Fitting a helical minibinder to a Clostridiales protein

A surface that mixes aromatic and sulfur-containing side chains with flexible, positively charged ones poses an awkward chemical problem. A binder must cover the nonpolar groups without stripping the charges of water and leaving them unpaired. The surface considered here belongs to a putative Se/S carrier protein-like domain-containing protein from a Clostridiales bacterium. All structures and binding outcomes are computational predictions, and none comes from an assay.

Target sequence: MENIIAVFNNRSHTMQFASYLKRMGVRCKTINTPRELSVSCGISAIFPYANLKQAKFILDRYRFSSFVKFYLIYTNGVFKKYQPL

Starting binder, 93 residues: PSVIEEMKRLASKMKDPEERKEVLEMIKKVDDAMRSGASKEEIMKLAKKLEKRLIKIFKKLQKSKSSSKDEDEYENLIMELMFPVILMDEAQQ

The predicted pose of the binder on its target:
Amino acid sequence: MENIIAVFNNRSHTMQFASYLKRMGVRCKTINTPRELSVSCGISAIFPYANLKQAKFILDRYRFSSFVKFYLIYTNGVFKKYQPL
Amino acid sequence: PSVIEEMKRLASKMKDPEERKEVLEMIKKVDDAMRSGASKEEIMKLAKKLEKRLIKIFKKLQKSKSSSKDEDEYENLIMELMFPVILMDEAQQ
Repeated sequence: MENIIAVFNNRSHTMQFASYLKRMGVRCKTINTPRELSVSCGISAIFPYANLKQAKFILDRYRFSSFVKFYLIYTNGVFKKYQPL
Repeated sequence: PSVIEEMKRLASKMKDPEERKEVLEMIKKVDDAMRSGASKEEIMKLAKKLEKRLIKIFKKLQKSKSSSKDEDEYENLIMELMFPVILMDEAQQ
């Protein structure tokens, strides 16, 4: 199963974005932002790749100023890798 | 246009006549409650019922998903309808 991580530089924006995804019926969680993706500690939203359309819809309607990027999470052997979208 | 008018406009474009009728009736109940001065709690209860129904319709579409352009456009319509309802519920908090 492939997952997307949405990275924000603002905790409140992450929480609001995740809330909107959950309200649209998306199975969304918050996680600590992987160190590979950020120089600062923070939280990010993680959700299934199949729901990327809903995530983009939310971003298009609510221009979160702290949004950084989506990353596709995949496994290469035993290590997780992150591909920017 | 008002949030209610936008929801009515979007719901009128729904392709399934039974779902369209049901959703329009639910929007009407919310509209009537708002215009009659019903409590925030009553309005929120009606809006949550509408939200739940729209989520079920959306999930059904995602399970039967094909890559056709018409189904993508219909999925977008349902998402556009869901979002004003979610925002209405948030505004009542």

Each trial changes the template, meaning the best design so far. Changed residues always belong to the binder, and target residues are identified as such. The starting design has no reliably predicted position on the target.

The first trial puts glutamine in place of Glu18, in the second helix, and leaves predicted binding about as it is. Removing this charge does not settle the binder on the target, and the template stands.

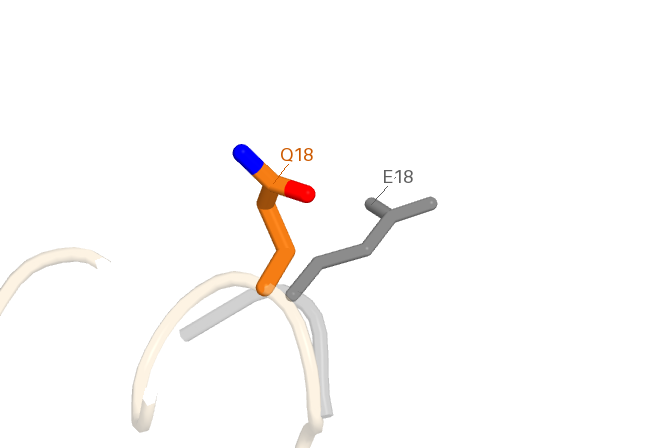
Glutamine in place of Glu18, with no target residue near enough to draw; close-ups show old side chains in gray, new ones in orange and target residues in blue. These views use one predicted model apiece and draw its polar contacts as dashes; only those that persist from model to model count as bonds in the text.

As a result of asparagine in place of Glu75, histidine in place of Asn76 and alanine in place of Ile86, predicted affinity decreases. The fourth helix gives up a charge and some nonpolar bulk, but there is no dependable complex from which to read a cause.

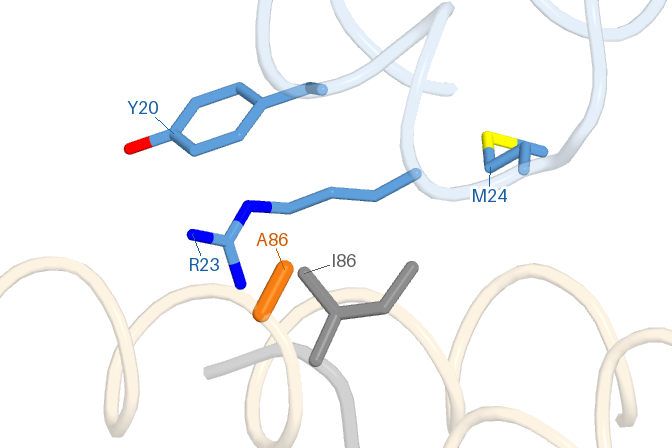
Alanine in place of Ile86, with target Tyr20, Arg23 and Met24.

Against the template, a variant with glutamate in place of Ile55, phenylalanine in place of Met79 and glutamine in place of Ile86 is computed to be weaker. Two nonpolar positions, in the third and fourth helices, turn polar, and the placement remains uncertain.

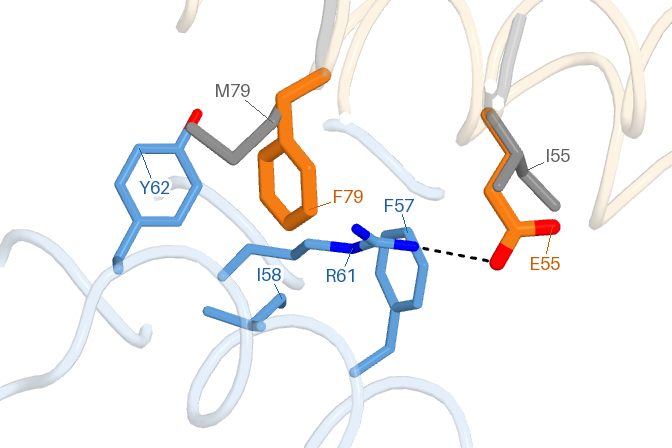
Phenylalanine in place of Met79 and glutamate in place of Ile55, with the old binder laid onto the new pose beside target Phe57, Ile58, Arg61 and Tyr62.

Alanine in place of Glu51, leucine in place of Phe83 and serine in place of Asp89 seem to hurt modelled binding. Two acids and an aromatic ring are removed, again with no trustworthy contacts to explain the result.

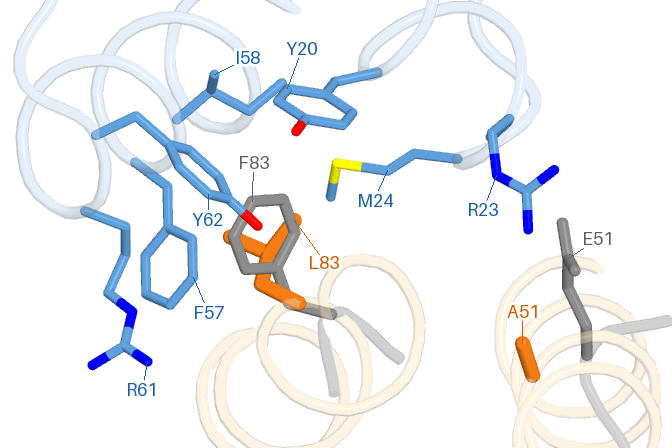
Leucine in place of Phe83 and alanine in place of Glu51, with target Tyr20, Arg23, Met24, Phe57 and neighbours.

What glutamate in place of Lys48, glutamine in place of Met82 and aspartate in place of Glu90 do to predicted binding is strengthen it. A credible complex now appears. Gln82 rests against target Met24 and hydrogen-bonds to its backbone, while Asp90 hydrogen-bonds to target Tyr20 and forms a salt bridge with target Arg23. Glu48 has no persistent partner, although its charge may suit a basic surface. The three changes enter the template together, with their separate contributions unknown.

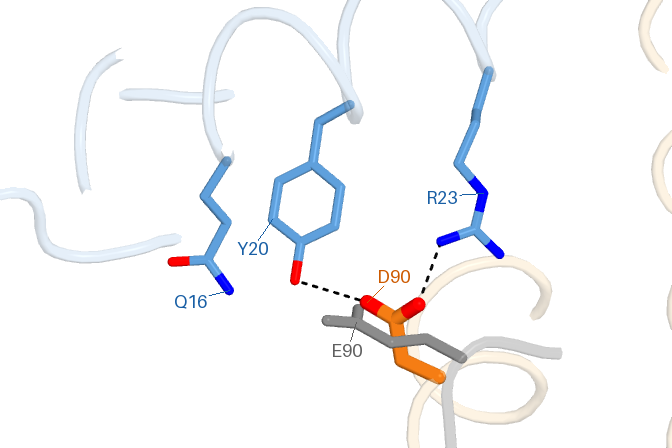
Aspartate in place of Glu90, with target Gln16, Tyr20 and Arg23.

With methionine in place of Glu75, predicted affinity falls sharply. The glutamate lies against target Lys53 and forms a salt bridge with it, whereas the variant has no reliable placement at all. Methionine cannot pair with a charge, which suggests that this bridge helps to locate the fourth helix.

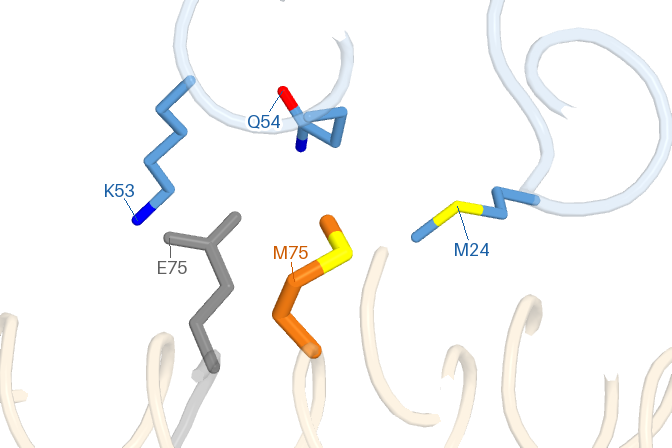
Methionine in place of Glu75, laid onto the earlier pose beside target Met24, Lys53 and Gln54.

Glutamate in place of Pro17 and phenylalanine in place of Leu87 give a design computed to be far weaker than the template. Pro17 has no lasting target contact and Leu87 only grazes target Tyr20, yet the defined complex is lost. A crowding ring or a disturbed second helix could be responsible.

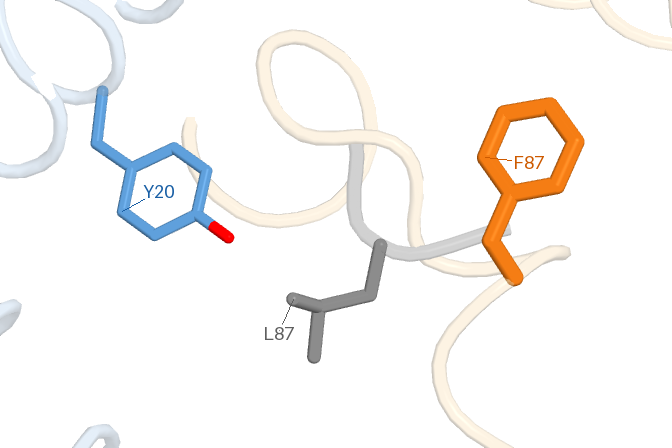
Phenylalanine in place of Leu87, laid onto the earlier pose beside target Tyr20.

Glutamine in place of Glu51 and leucine in place of Asp89 appear to help modelled binding. Both acids form salt bridges with target Arg23; afterwards, Gln51 hydrogen-bonds to its backbone and Leu89 brushes it. Some contacts lapse, including the backbone bond from Gln82, but binder Ile55, Met79 and Asp90 gain packing against target Met24, Lys53 and Tyr20, respectively. Closer packing may outweigh exposed charge pairs here. Both changes are kept.

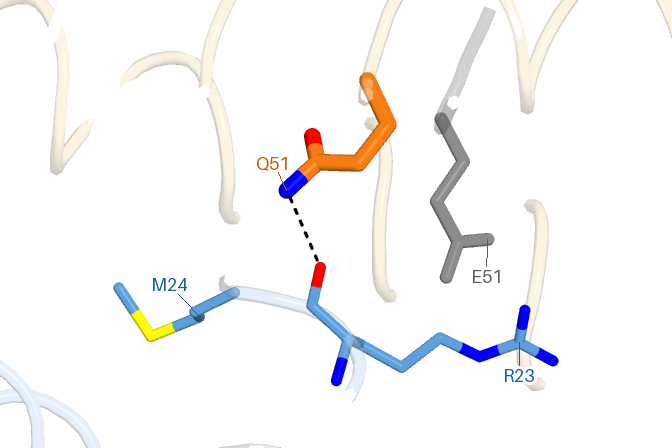
Glutamine in place of Glu51, with target Arg23 and Met24.

Isoleucine in place of Phe83 leaves predicted binding essentially as it is. The ring meets target Phe57, Arg61 and Tyr62, while the shorter, branched chain retains only Phe57. A new salt bridge from binder Asp72 to target Lys53 may offset this and other losses. The template keeps phenylalanine.

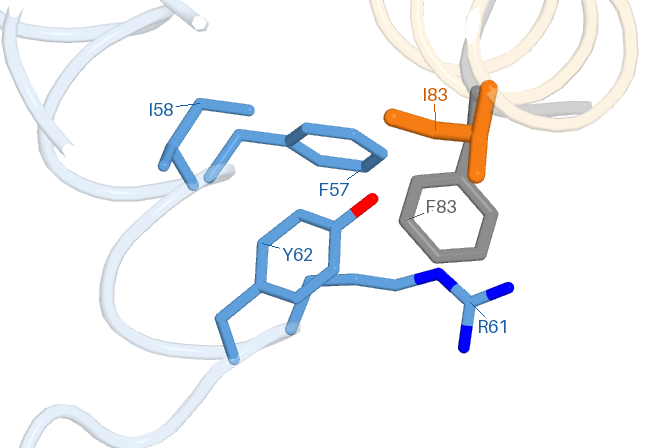
Isoleucine in place of Phe83, with target Phe57, Ile58, Arg61 and Tyr62.

As a result of glutamine in place of Glu80 and methionine in place of Leu89, computed affinity decreases. Old and new side chains alike only skim target Phe57 and Arg23, respectively, so their own contacts explain little. Elsewhere, binder Asn76 loses its hydrogen bond to target Lys53, and Asp90 its packing against target Tyr20.

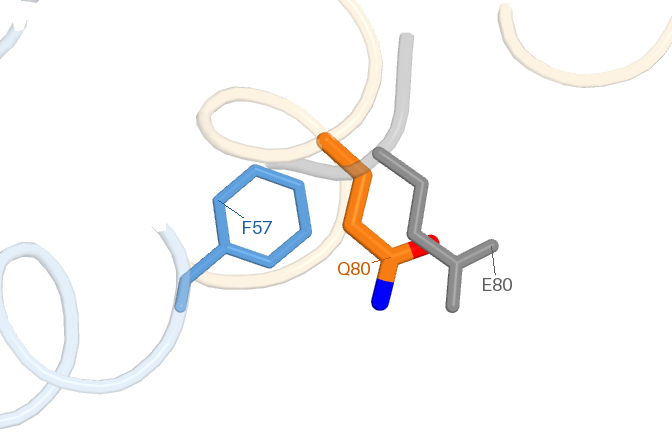
Glutamine in place of Glu80, with target Phe57.

Compared with the template, tryptophan in place of Glu75 with glutamine in place of Leu89 is predicted to be much weaker. The indole lies across target Lys53 and Gln54 but supplies no salt bridge, and binder Asn76 and Met79 also lose hold of that lysine. Gln89 remains marginal at target Arg23. Bulk seems a poor substitute for charge, though either change may contribute.

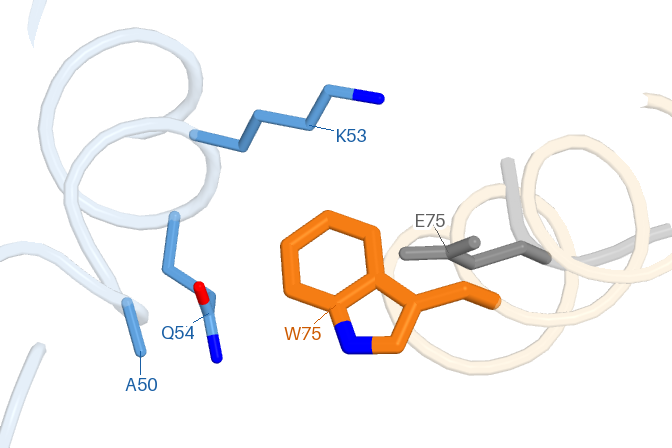
Tryptophan in place of Glu75, with target Ala50, Lys53 and Gln54.

Lysine in place of Glu48, glutamine in place of Lys56 and leucine in place of Asn76 seem to harm modelled binding. Neither of the first two positions holds a steady contact, before or after. Leucine cannot reproduce the asparagine's hydrogen bond to target Lys53 and scarcely reaches target Phe57. Binder Leu87 and Asp90 also lose contact with the target's tyrosines, so the cause may be distributed.

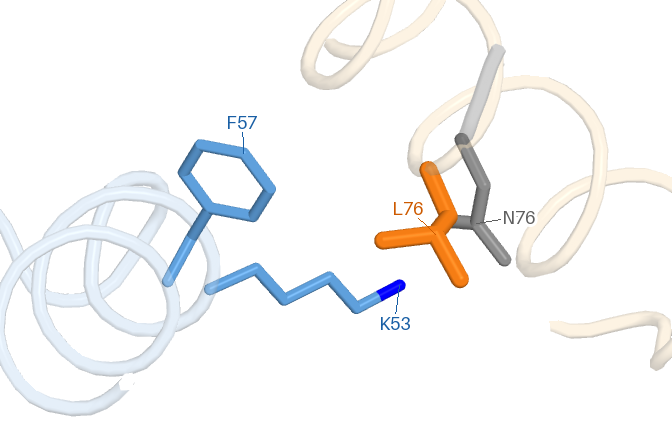
Leucine in place of Asn76, with target Lys53 and Phe57.

Methionine in place of Gln51, serine in place of Ile55 and glutamate in place of Asp90 make little difference to predicted binding. Met51 trades a backbone hydrogen bond for packing against target Arg23, while Ser55 trades packing on target Met24 and Gly25 for a bond to the Met24 backbone. Glu90 loses the hydrogen bond to target Tyr20 but bridges to Arg23. These exchanges may cancel, and none is retained.

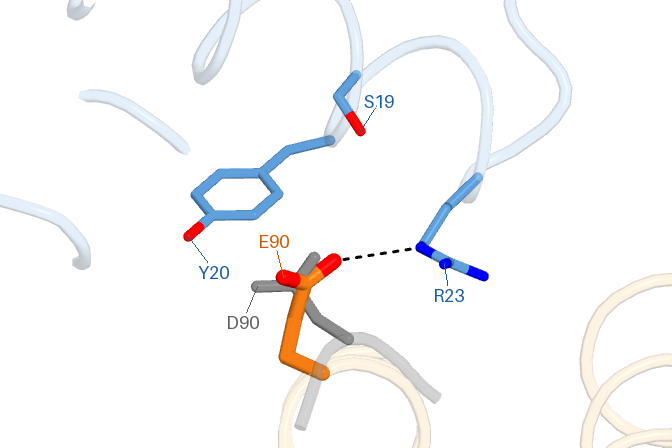
Glutamate in place of Asp90, with target Ser19, Tyr20 and Arg23.

With alanine in place of Glu75, predicted affinity drops. The methyl group makes no lasting contact, and the salt bridge to target Lys53 disappears. Since small and large uncharged replacements both fare worse, the missing carboxylate is the likeliest common cause.

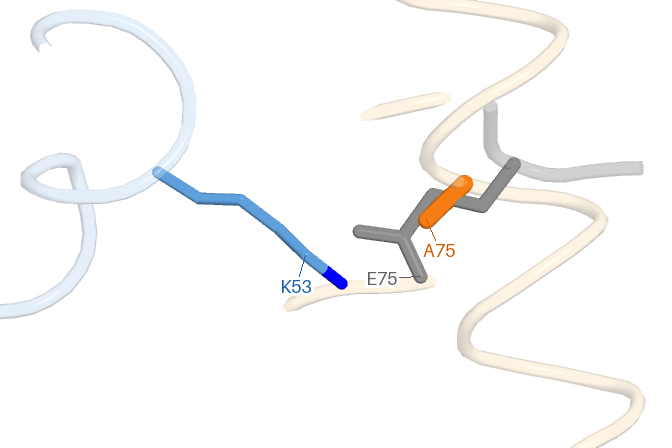
Alanine in place of Glu75, with target Lys53.

Against the template, histidine in place of Val3, valine in place of Ile55 and glutamate in place of Asp90 are computed to give a stronger binder. Position 3, in the first helix, stays clear of the target, and Val55 keeps the contact with target Met24 while releasing Gly25. Glu90 still lies against target Tyr20, but instead of hydrogen-bonding to it reaches target Ser19 and bridges to Arg23. All three changes are carried forward.

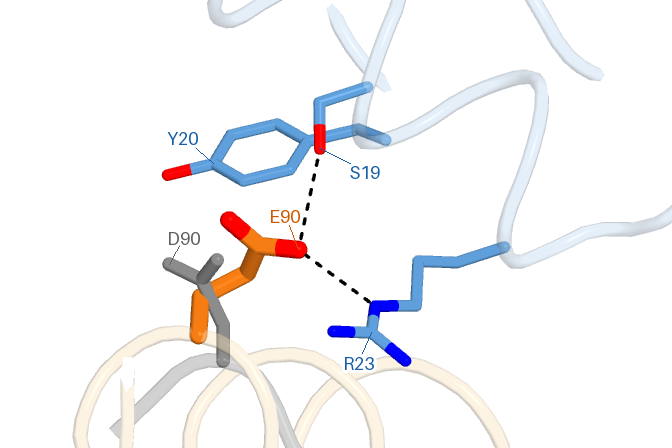
Glutamate in place of Asp90, with target Ser19, Tyr20 and Arg23.

Leucine in place of Phe58, asparagine in place of Lys59 and glutamine in place of Leu89 appear to hurt modelled binding badly. Leu58 still meets target Gln54, but the shorter Asn59 loses the lysine's hydrogen bond to the backbone of target Gly25, and Gln89 gives up the leucine's packing against target Arg23. Binder Val55 and Glu90 also lose contacts, suggesting a general loosening.

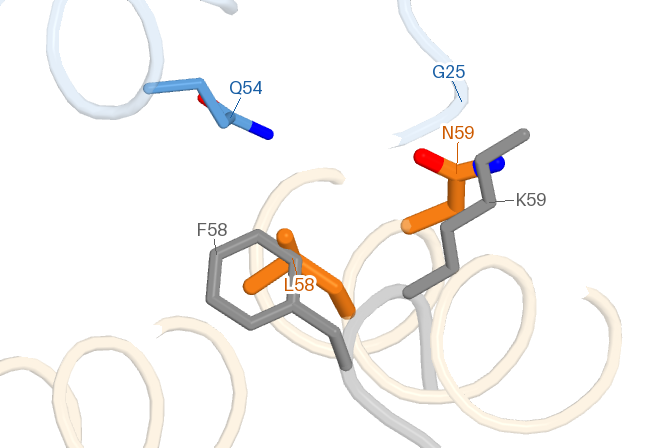
Leucine in place of Phe58 and asparagine in place of Lys59, with target Gly25 and Gln54.

What leucine in place of Val55, arginine in place of Gln62 and arginine in place of Asn76 do to predicted binding is weaken it greatly. Leu55 adds target Gly25 to its Met24 contact, and Arg62 turns a glancing approach to target Gln54 into a hydrogen bond. Arg76, however, loses the bond to target Lys53. Repulsion between two added positive charges and a basic site is a plausible explanation.

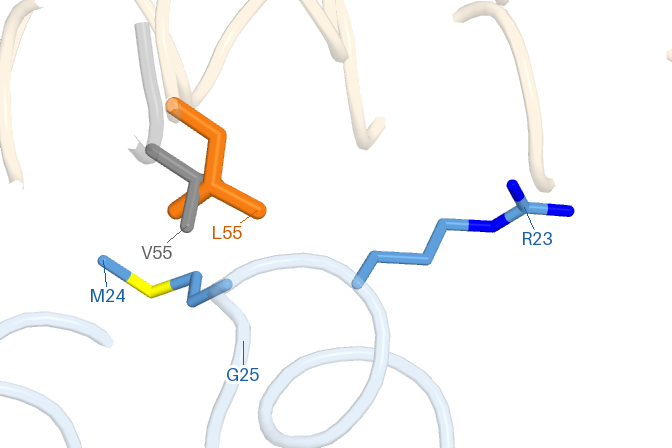
Leucine in place of Val55, with target Arg23, Met24 and Gly25.

As a result of methionine in place of Phe83, predicted affinity increases. In this template the ring contacts target Phe57 and Arg61, whereas methionine also meets Tyr62. Its long, flexible chain may fit among these groups better than a rigid ring or isoleucine does. At target Lys53, a salt bridge from binder Asp72 replaces the hydrogen bond from Asn76. Met83 joins the template.

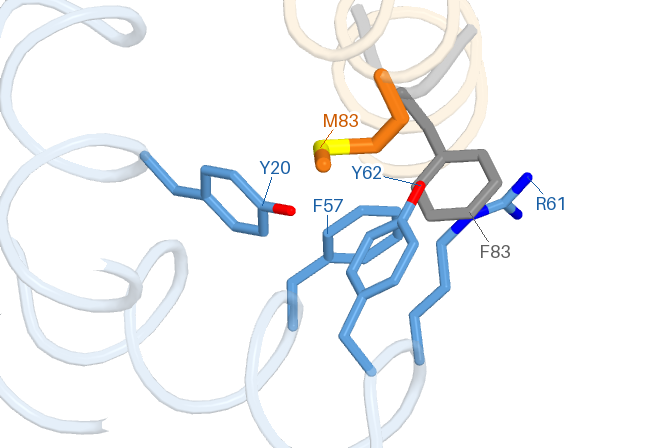
Methionine in place of Phe83, with target Tyr20, Phe57, Arg61 and Tyr62.

Aspartate in place of Glu90 is computed to be weaker than the template. It preserves packing against target Tyr20 but loses both the hydrogen bond to target Ser19 and the bridge to Arg23. Because the charge is unchanged, the glutamate's extra methylene probably provides the necessary reach in this arrangement.

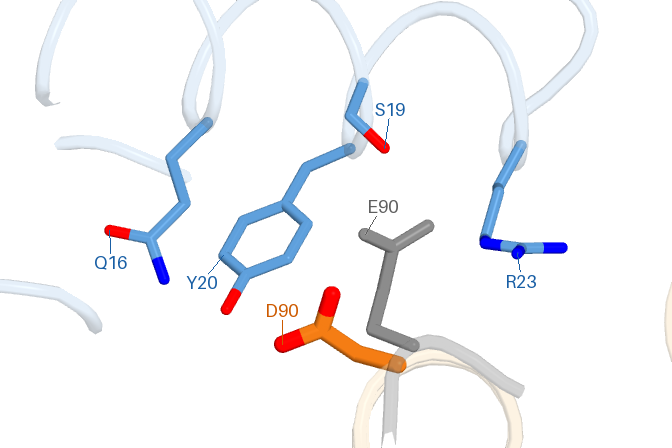
Aspartate in place of Glu90, with target Gln16, Ser19, Tyr20 and Arg23.

The best design is therefore the template that gains Met83. It carries His3, Glu48, Gln51, Val55, Gln82, Met83 and Leu89, with position 90 restored to glutamate. It has a confidently modelled interface and is predicted to bind far better than the starting design.

Final sequence: PSHIEEMKRLASKMKDPEERKEVLEMIKKVDDAMRSGASKEEIMKLAEKLQKRLVKIFKKLQKSKSSSKDEDEYENLIMELQMPVILMLEAQQ

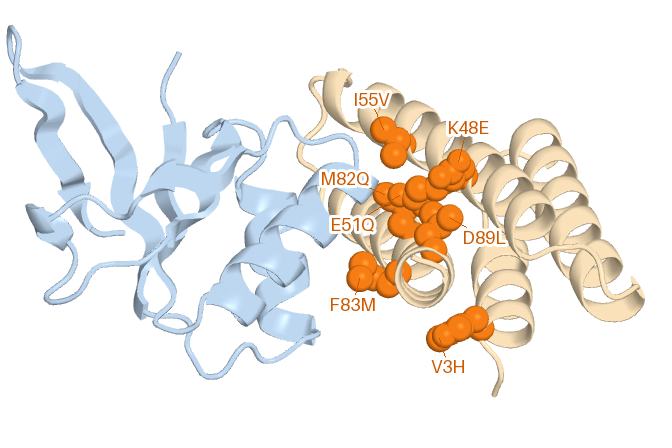
The final complex, with the target in pale blue, the binder in pale orange and side chains that differ from the start as orange spheres.

The predictions favor a nonpolar strip on the binder's third and fourth helices, bounded by well-placed acids. At one end, Glu75 has the clearest support, pairing with target Lys53 alongside Asp72. At the other, Glu90 spans target Ser19, Tyr20 and Arg23, while Glu48 also pairs with that arginine in the final model and Gln51 bonds to its backbone. Between them, binder Val55 and Met79 cover target Met24, Phe58 meets target Gln54, and Met79 and a flexible Met83 lie against target Phe57. Binder Ile86, Leu87 and Leu89 extend the packing to the target's tyrosines and Arg23.

The predictions most clearly discourage removing the charge at position 75 or shortening the acid at 90 in the final arrangement. With less certainty, since these changes come in combination, they also discourage glutamine at 89, an aromatic ring at 87, loss of Lys59 and added positive charge near target Lys53.